Mutations in a minibinder directed at a DUF6630 domain

A phenylalanine on one of the target's helices is the most distinctive residue of this site, sharing the surface with leucines, a tyrosine and several acidic side chains. The target is a DUF6630 domain-containing protein from Bacillota, and its sequence here may cover only one domain. The binder has 64 residues and meets it with two helices. All structures and outcomes described here are computed predictions, not laboratory measurements.

Target sequence: MTEEEIVPIIFKKSDEIEAILNYSESASIYTSILKYGLSTKNFLYVDFKGEENYEITNYILDYEFSHQLELASLDELEDLDTFEYEVLPEKIKEVNKVLSTKGFGLFSYPTEGDFYALFIAKLEDKAKLLQVELLEDEYIPYKERFIQYFS

Starting binder sequence: MSELEKLEEELEGRIKEAIEAIEETKESGEMSEEEKKEKIDFLLKMIPIWINHFLKQVIRLEQQ

The two are predicted to dock like this:
């Protein structure tokens, strides 16, 4: 599994996939994916201490709209909005209890800081997503060089 | 910008995008009539869900 092979798993539109893959001529694939995901809001960028203004449930709704899917009921969205947590992985685990019942998950794309770059993808692709080492820096903890799934 | 103003802008944006998507779907030359109906029905279903979710968020902000 190569870095280029995860692009169509994360991004659905063919023009997005082509733009990212052709961009690699001037930057690494890791950087191209991250910059594109953040700039187009395909990735939700959240501090490790937590979201602001219900960003996560709103992101779920935006994903449902963009992909014509129903992933969370109103009661589930309310339960997520009232869930108290201290660090973002706690919230991600709660989200994944909801999304996993529909065969989806909330994943974290590696960053080099105290922020999470979150995206939704199918659980059938989890093994492919998690096995790609995206950062090759010995000073980054090994697990943080990969896409992560908290459950 | 206040937390409420941010929530209002997100809702307004979603509704505008949904209305635009409905109009584009109606005029599509690439979709069957069944595909158009399914997409429009989905978009119309989502708008009340977004409004209800927004109202619950507003109520929580007022209780803080």
């Amino acid at each position: 599994m190569t870095e280029e092979e995860i692009v169509p798993i994360i991004f659905k539109k063919s023009d997005e996939i082509e733009a990212i893959l052709n961009y690699s001529e001037s930057a690494s694939i890791y950087t191209s994916i991250l910059k594109y995901g953040l700039s187009t809001k395909n990735f939700l960028y959240v501090d490790f201490k937590g979201e602001e203004n219900y960003e996560i449930t709103n992101y779920i709704l935006d994903y449902e709209f963009s992909h014509q899917l129903e992933l969370a009921s109103l009661d589930e969205l309310e339960d997520l909005d009232t869930f108290e947590y201290e660090v973002l992985p706690e919230k991600i685990k709660e989200v994944n209890k909801v999304l996993s019942t529909k065969g989806f998950g909330l994943f974290s794309y590696p960053t080099e800081g105290d922020f999470y770059a979150l995206f939704i993808a199918k659980l059938e692709d989890k093994a492919k997503l998690l096995q790609v080492e995206l950062l090759e820096d010995e000073y980054i903890p090994y697990k943080e060089r990969f896409i992560q799934y908290f459950s | 910008m206040s937390e409420l103003e941010k929530l209002e802008e997100e809702l307004e944006g979603r509704i505008k995008e949904a209305i635009e998507a409905i109009e584009e779907t109606k005029e599509s030359g690439e979709m069957s009539e069944e595909e158009k109906k399914e997409k429009i029905d989905f978009l119309l279903k989502m708008i009340p869900i977004w409004i209800n979710h927004f109202l619950k968020q507003v109520i929580r902000l007022e209780q803080q």

In the starting model, the binder's first helix runs past target N53, Y54, N58, D62 and F65. Its second helix also touches Y54 and F65, and covers the target's Q68–E70 loop and the helical stretch from L74 to T82. Each variant is made from the baseline, the best design so far, and is compared with it.

(1) N52Q, in the binder's second helix, is predicted to boost binding greatly. Both the old asparagine and the new glutamine pack against target L74, while binder R14 and F42 gain contact with target F65. Glutamine keeps the amide, adds a methylene and is generally better suited to a helix, so it may steady this segment or lie more comfortably on the leucine. The contacts alone do not account for so large an effect. This variant becomes the baseline.

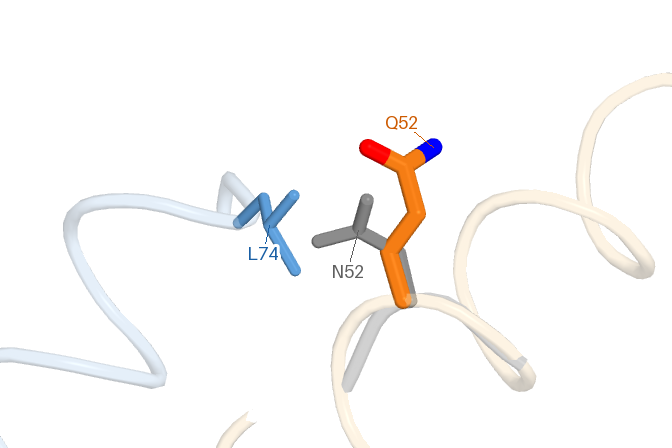
Binder N52Q beside target L74, with the old side chain in gray, the new one in orange and target residues in blue. These views use one predicted model apiece and draw its polar contacts as dashes; only those that persist from model to model count as bonds in the text.

(2) R60P, near the end of the second helix, is predicted to destabilize the complex severely. The arginine rests on target T82, whereas the proline makes no lasting contact with the target. Binder R14 also trades its packing on target F65 for packing on N58. Proline lacks a backbone amide hydrogen and distorts helices, so the likely cause is a disturbed binder backbone. The baseline is kept.

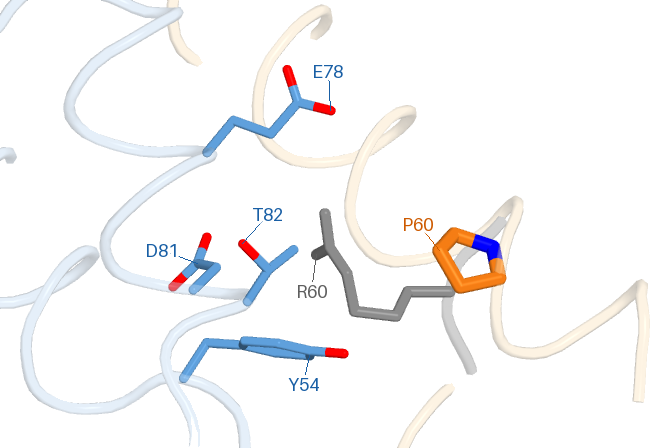
Binder R60P with target Y54, E78, D81 and T82.

(3) With K39I and M46F, both in the second helix, the design is less likely to bind, by the model. Binder K39 lies against target Q68, a contact the shorter, branched isoleucine does not keep. Binder M46 packs on target E64 and E70, and the phenylalanine keeps E64 but exchanges E70 for F65. Binder H53 and Q57 gain hydrogen bonds to target N58, while R14 loses its own and binder L7 leaves target Y54. A looser hold on the target's loop is a plausible cause, though either mutation could be responsible. Neither is retained.

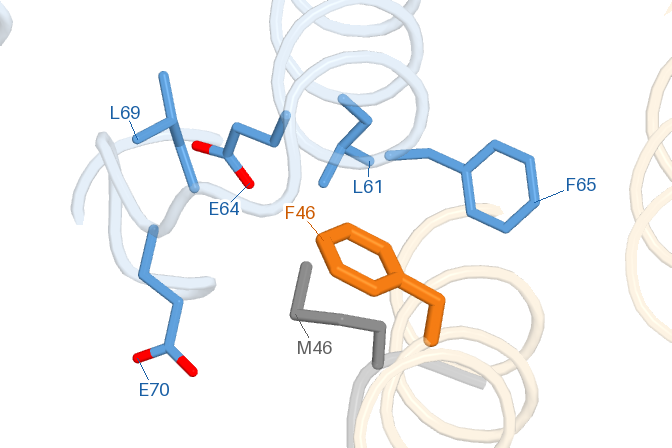
Binder M46F with target L61, E64, F65, L69 and E70.

(4) The pair L43Q and K56L is predicted to diminish binding. At binder position 43, glutamine packs on target F65 as leucine does. At position 56, the lysine lies along target E78, but the leucine only grazes it. Binder R14 and E17 lose contact with F65, although A21 gains it. Removing a positive charge beside a glutamate may be the cost, but it cannot be separated from placing a polar amide against an aromatic ring. The baseline stands.

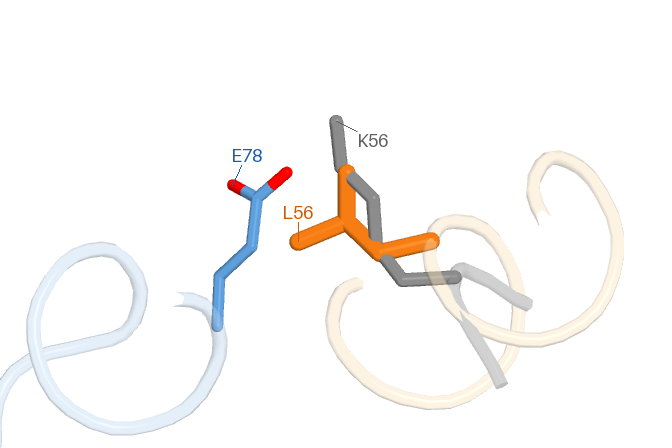
Binder K56L beside target E78.

(5) Combining E17R in the first helix with K45I in the second makes the design far less likely to bind, by the model. The new arginine keeps the glutamate's packing on target F65 and adds a salt bridge to target D62. The isoleucine, however, gives up both the packing and the salt bridge that binder K45 makes with target E70, and binder R14 and F42 come away from F65. The lost charge pair is a reasonable suspect, although R17 could also compete with R14 around D62. Both mutations are discarded.

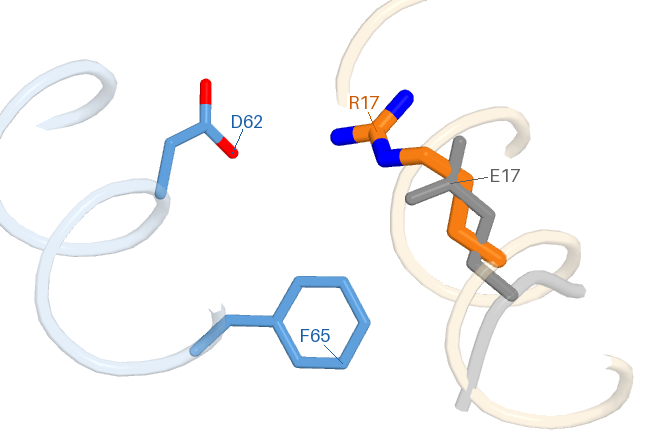
Binder E17R with target D62 and F65.

(6) A strong destabilization of the complex is predicted for F42W. The binder's phenylalanine sits against target F65, Q68 and L69, where a helix gives way to a loop. Tryptophan keeps F65 and Q68 but touches E64 in place of L69. Nearby, binder K39 no longer packs on target Q68, nor K45 on E70. The larger ring system seems to fit this corner poorly and to push its neighbors off the loop. F42 stays in the baseline.

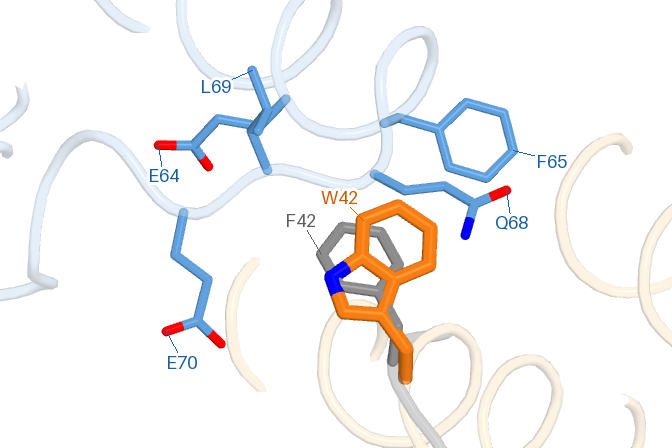
Binder F42W with target E64, F65, Q68, L69 and E70.

(7) R60G leaves predicted binding essentially unchanged. Like proline in variant 2, glycine loses the arginine's contact with target T82, and this time no other contact changes. The comparison suggests that the arginine side chain is dispensable and that proline's penalty comes from its effect on the backbone. With no gain, the mutation is not adopted.

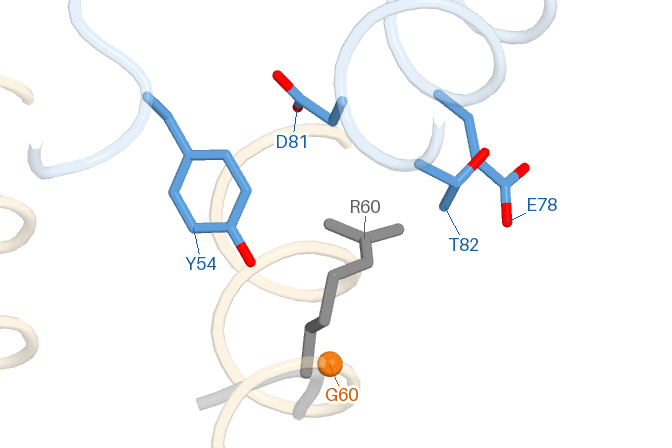
Binder R60G with target Y54, E78, D81 and T82.

(8) With E3Y, at the start of the first helix, the design is about as likely to bind as the baseline, by the model. The glutamate packs on target N53, and the tyrosine covers both N53 and the adjacent target E52. Binder R14 loses a hydrogen bond to target N58. Extra contact at this polar edge appears to bring little net benefit, and the baseline keeps E3.

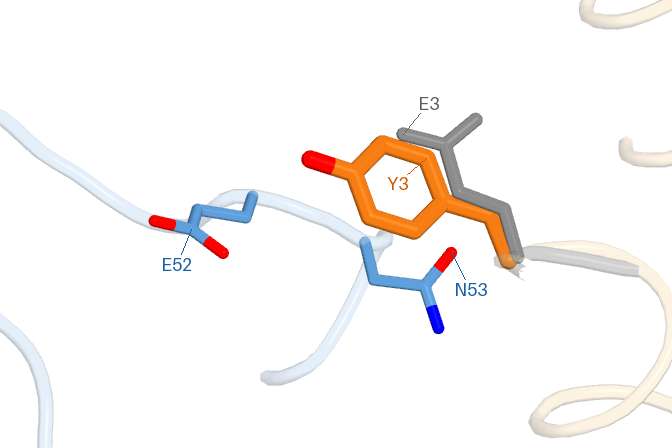
Binder E3Y with target E52 and N53.

(9) L7T together with K39E is predicted to diminish binding sharply. In the baseline, binder L7 packs on target Y54 and binder K39 on target Q68, at opposite ends of the interface. The variant cannot be placed on the target with confidence, so its contacts are unknown. Threonine offers a tyrosine ring less nonpolar surface, and glutamate brings negative charge to an already acidic site. Either change could matter, and neither is carried forward.

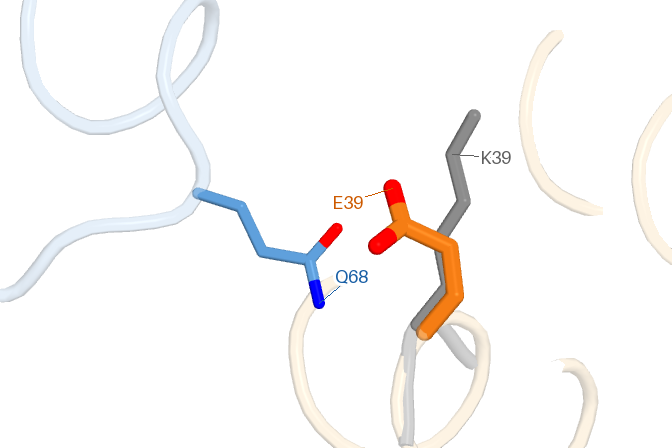
Binder K39E beside target Q68, with the variant laid onto the earlier design's pose.

(10) The predicted stability of the complex hardly changes with L43A and W50V, both in the second helix. Alanine still touches target F65, as the leucine does. The tryptophan packs on target L61 and F65, whereas valine makes only a glancing contact with L61. Binder M46 moves onto F65 as R14 and E17 leave it, and binder H53 gains a hydrogen bond to target N58 as R14 loses one. Such rearrangement may compensate for the lost bulk, so large side chains do not seem essential at these positions. The baseline is unchanged.

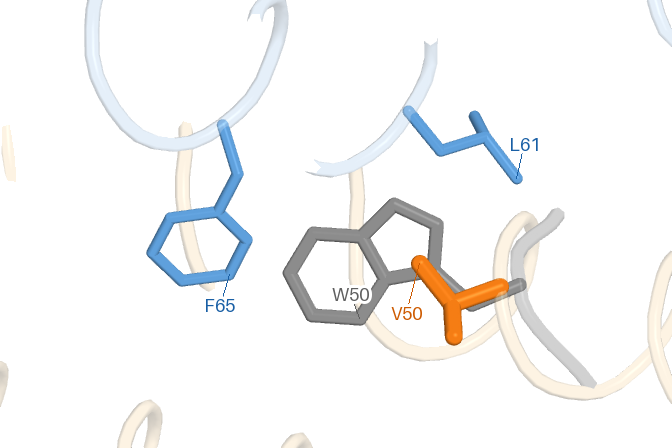
Binder W50V with target L61 and F65.

(11) By the model, a design carrying L7S and R14S in the first helix is much less likely to bind. Baseline L7 rests on target Y54, while R14 hydrogen-bonds to target N58, forms a salt bridge with D62 and packs on F65. No reliable binding arrangement emerges for the variant. Serine is probably too short to replace either residue, but the individual effects are unresolved. The pair is dropped.

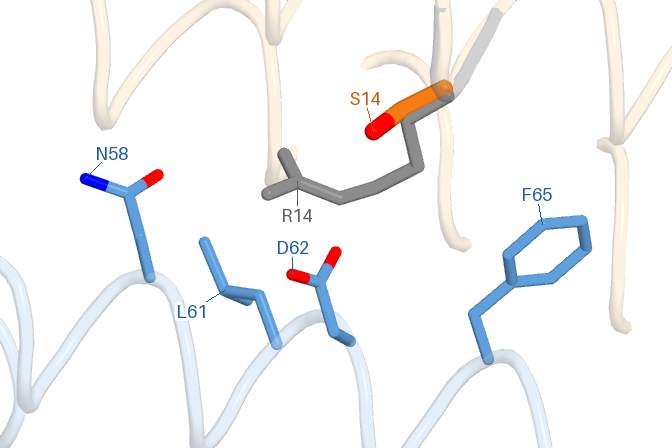
Binder R14S with target N58, L61, D62 and F65, with the variant laid onto the earlier design's pose.

(12) Q57R, in the second helix, is predicted to stabilize the complex. The glutamine packs on target Y54 and hydrogen-bonds to target D81. Arginine keeps the packing, forms a salt bridge with D81 and adds hydrogen bonds to target T57 and N58. Binder E10 also gains a hydrogen bond to N58, while R14 gives one up and shifts its packing from target F65 to L61. Arginine probably suits this spot because its long stem can lie against the ring while its charged tip reaches the aspartate and nearby polar groups. The new baseline carries N52Q and Q57R.

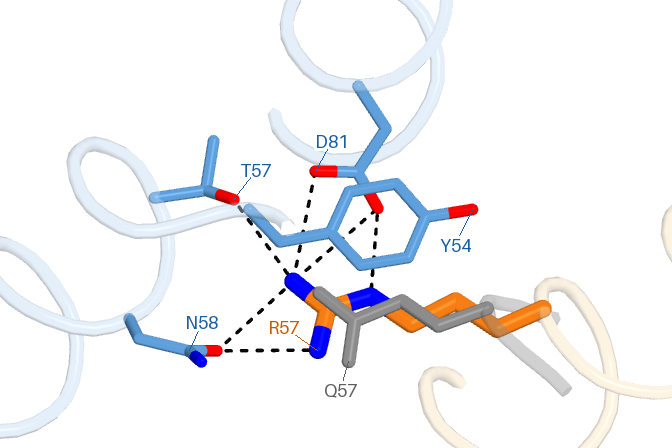
Binder Q57R with target Y54, T57, N58 and D81.

(13) Predicted binding is greatly diminished by R14K with K56F. Binder R14 now hydrogen-bonds to the backbone of target N58, packs on L61 and pairs with D62. Lysine keeps the salt bridge and bonds to N58, but loses the backbone bond and the L61 packing. At binder position 56, phenylalanine touches target Y54 and E78 but cannot form the original salt bridge with E78. Binder L7 also leaves Y54. Both mutations remove polar interactions, so this variant cannot apportion the loss, and the baseline is retained.

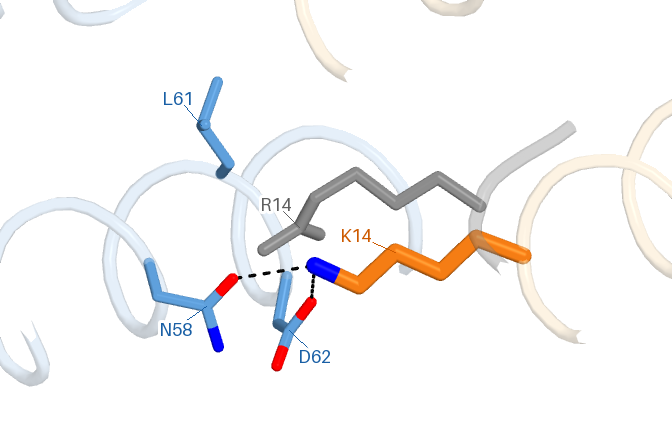
Binder R14K with target N58, L61 and D62.

(14) K6R and E17A, both in the first helix, together make the design more likely to bind, by the model. Binder K6 scarcely reaches target N53, whereas arginine packs against it and forms a hydrogen bond. Alanine at position 17 keeps the glutamate's contact with target F65 while removing a negative charge near target D62. Binder R57 loses its hydrogen bond to target T57. The new bond, reduced repulsion or alanine's preference for helices could each contribute. Both mutations join the baseline.

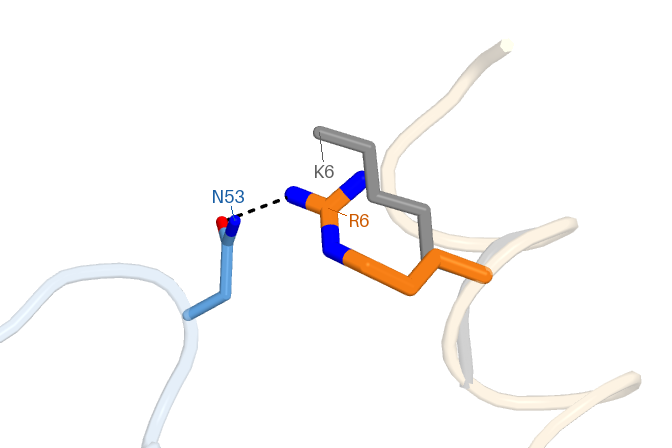
Binder K6R beside target N53.

(15) The combination of R14Y and W50H is predicted to destabilize the complex greatly. Tyrosine at binder position 14 packs on target F65 but abandons the arginine's contacts with N58, L61 and D62. At position 50, histidine leaves the tryptophan's place on F65, packs on L61 and D62, and hydrogen-bonds to D62. The binder shifts on the target, with R6 losing target N53 and L7 losing Y54. Loss of the arginine may unseat the first helix, although the histidine could share the responsibility. The variant is set aside.

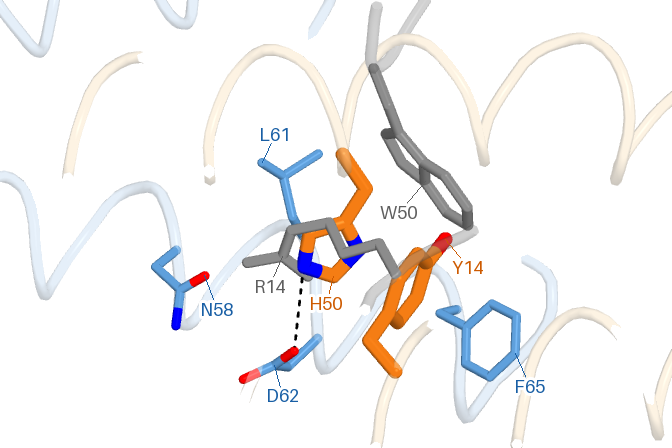
Binder W50H and R14Y with target N58, L61, D62 and F65.

(16) R14K alone is predicted to diminish binding severely. As in variant 13, lysine retains the salt bridge to target D62 and bonds to N58, but loses the arginine's backbone hydrogen bond and its packing on target L61. Binder E10 ends up close to the like-charged D62, and binder R6 and L7 lose target N53 and Y54. Positive charge is therefore not sufficient here. The reach and broad hydrogen-bonding head of arginine appear to hold the first helix in position, and R14 is kept.

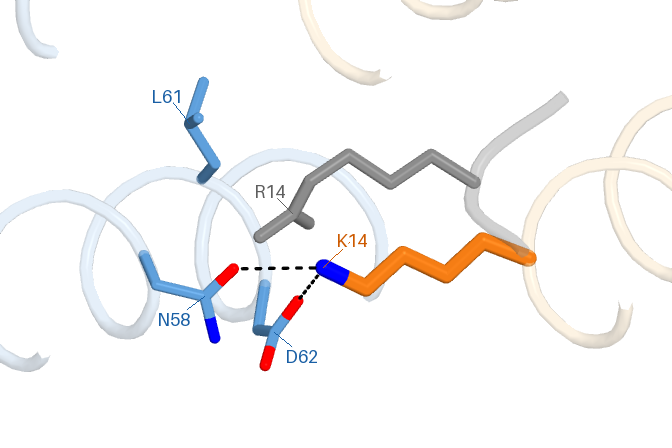
Binder R14K with target N58, L61 and D62.

(17) With I49P, the design is far less likely to bind, by the model. The isoleucine only brushes target L74, and the proline packs against it, but the whole binder shifts. Binder F42 gains contact with target E70 and W50 with target L61, while R6 and L7 lose target N53 and Y54. A proline in the middle of the second helix probably distorts it enough to outweigh any local gain. The baseline remains as it is.

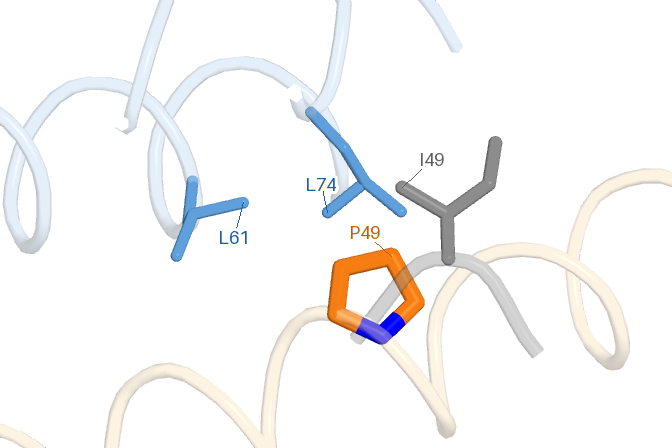
Binder I49P with target L61 and L74.

The best design overall is variant 14, which carries K6R, E17A, N52Q and Q57R. It is predicted to bind far better than the starting design, and its interface is modelled with confidence.

Final binder sequence: MSELERLEEELEGRIKAAIEAIEETKESGEMSEEEKKEKIDFLLKMIPIWIQHFLKRVIRLEQQ

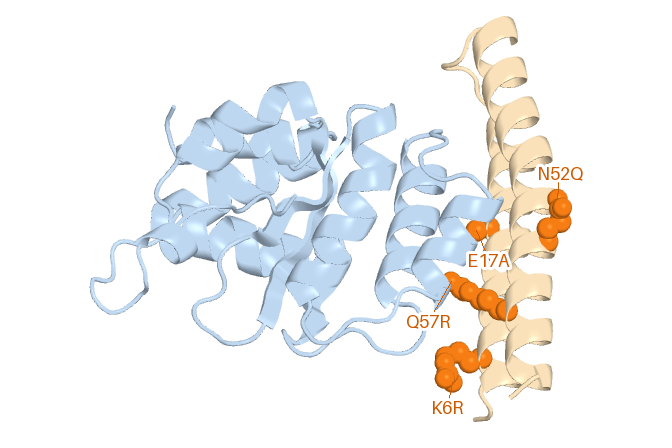
The whole final complex, with the target in pale blue, the binder in pale orange and the side chains that differ from the start as orange spheres.

The predictions favor a binder that covers the target's nonpolar residues and meets its acidic ones with long, positive side chains. Single mutations give the clearest guidance: arginine at binder position 14 for target N58, L61 and D62; arginine at 57 for target Y54, N58 and D81; phenylalanine at 42 against target Q68 and L69; and glutamine at 52 on target L74. Paired mutations give more tentative support to binder L7 on target Y54, to binder K39, K45 and K56 facing target Q68, E70 and E78, and to binder R6 at target N53 together with A17 on target F65.

Binder positions 3 and 60 tolerate some change, and 43 and 50 jointly accept smaller nonpolar residues. The predictions disfavor proline in the second helix, tryptophan at 42 and any tested replacement of R14, even lysine. They also caution against trading the lysines for hydrophobic or acidic residues, since every variant that does so is predicted to bind less well.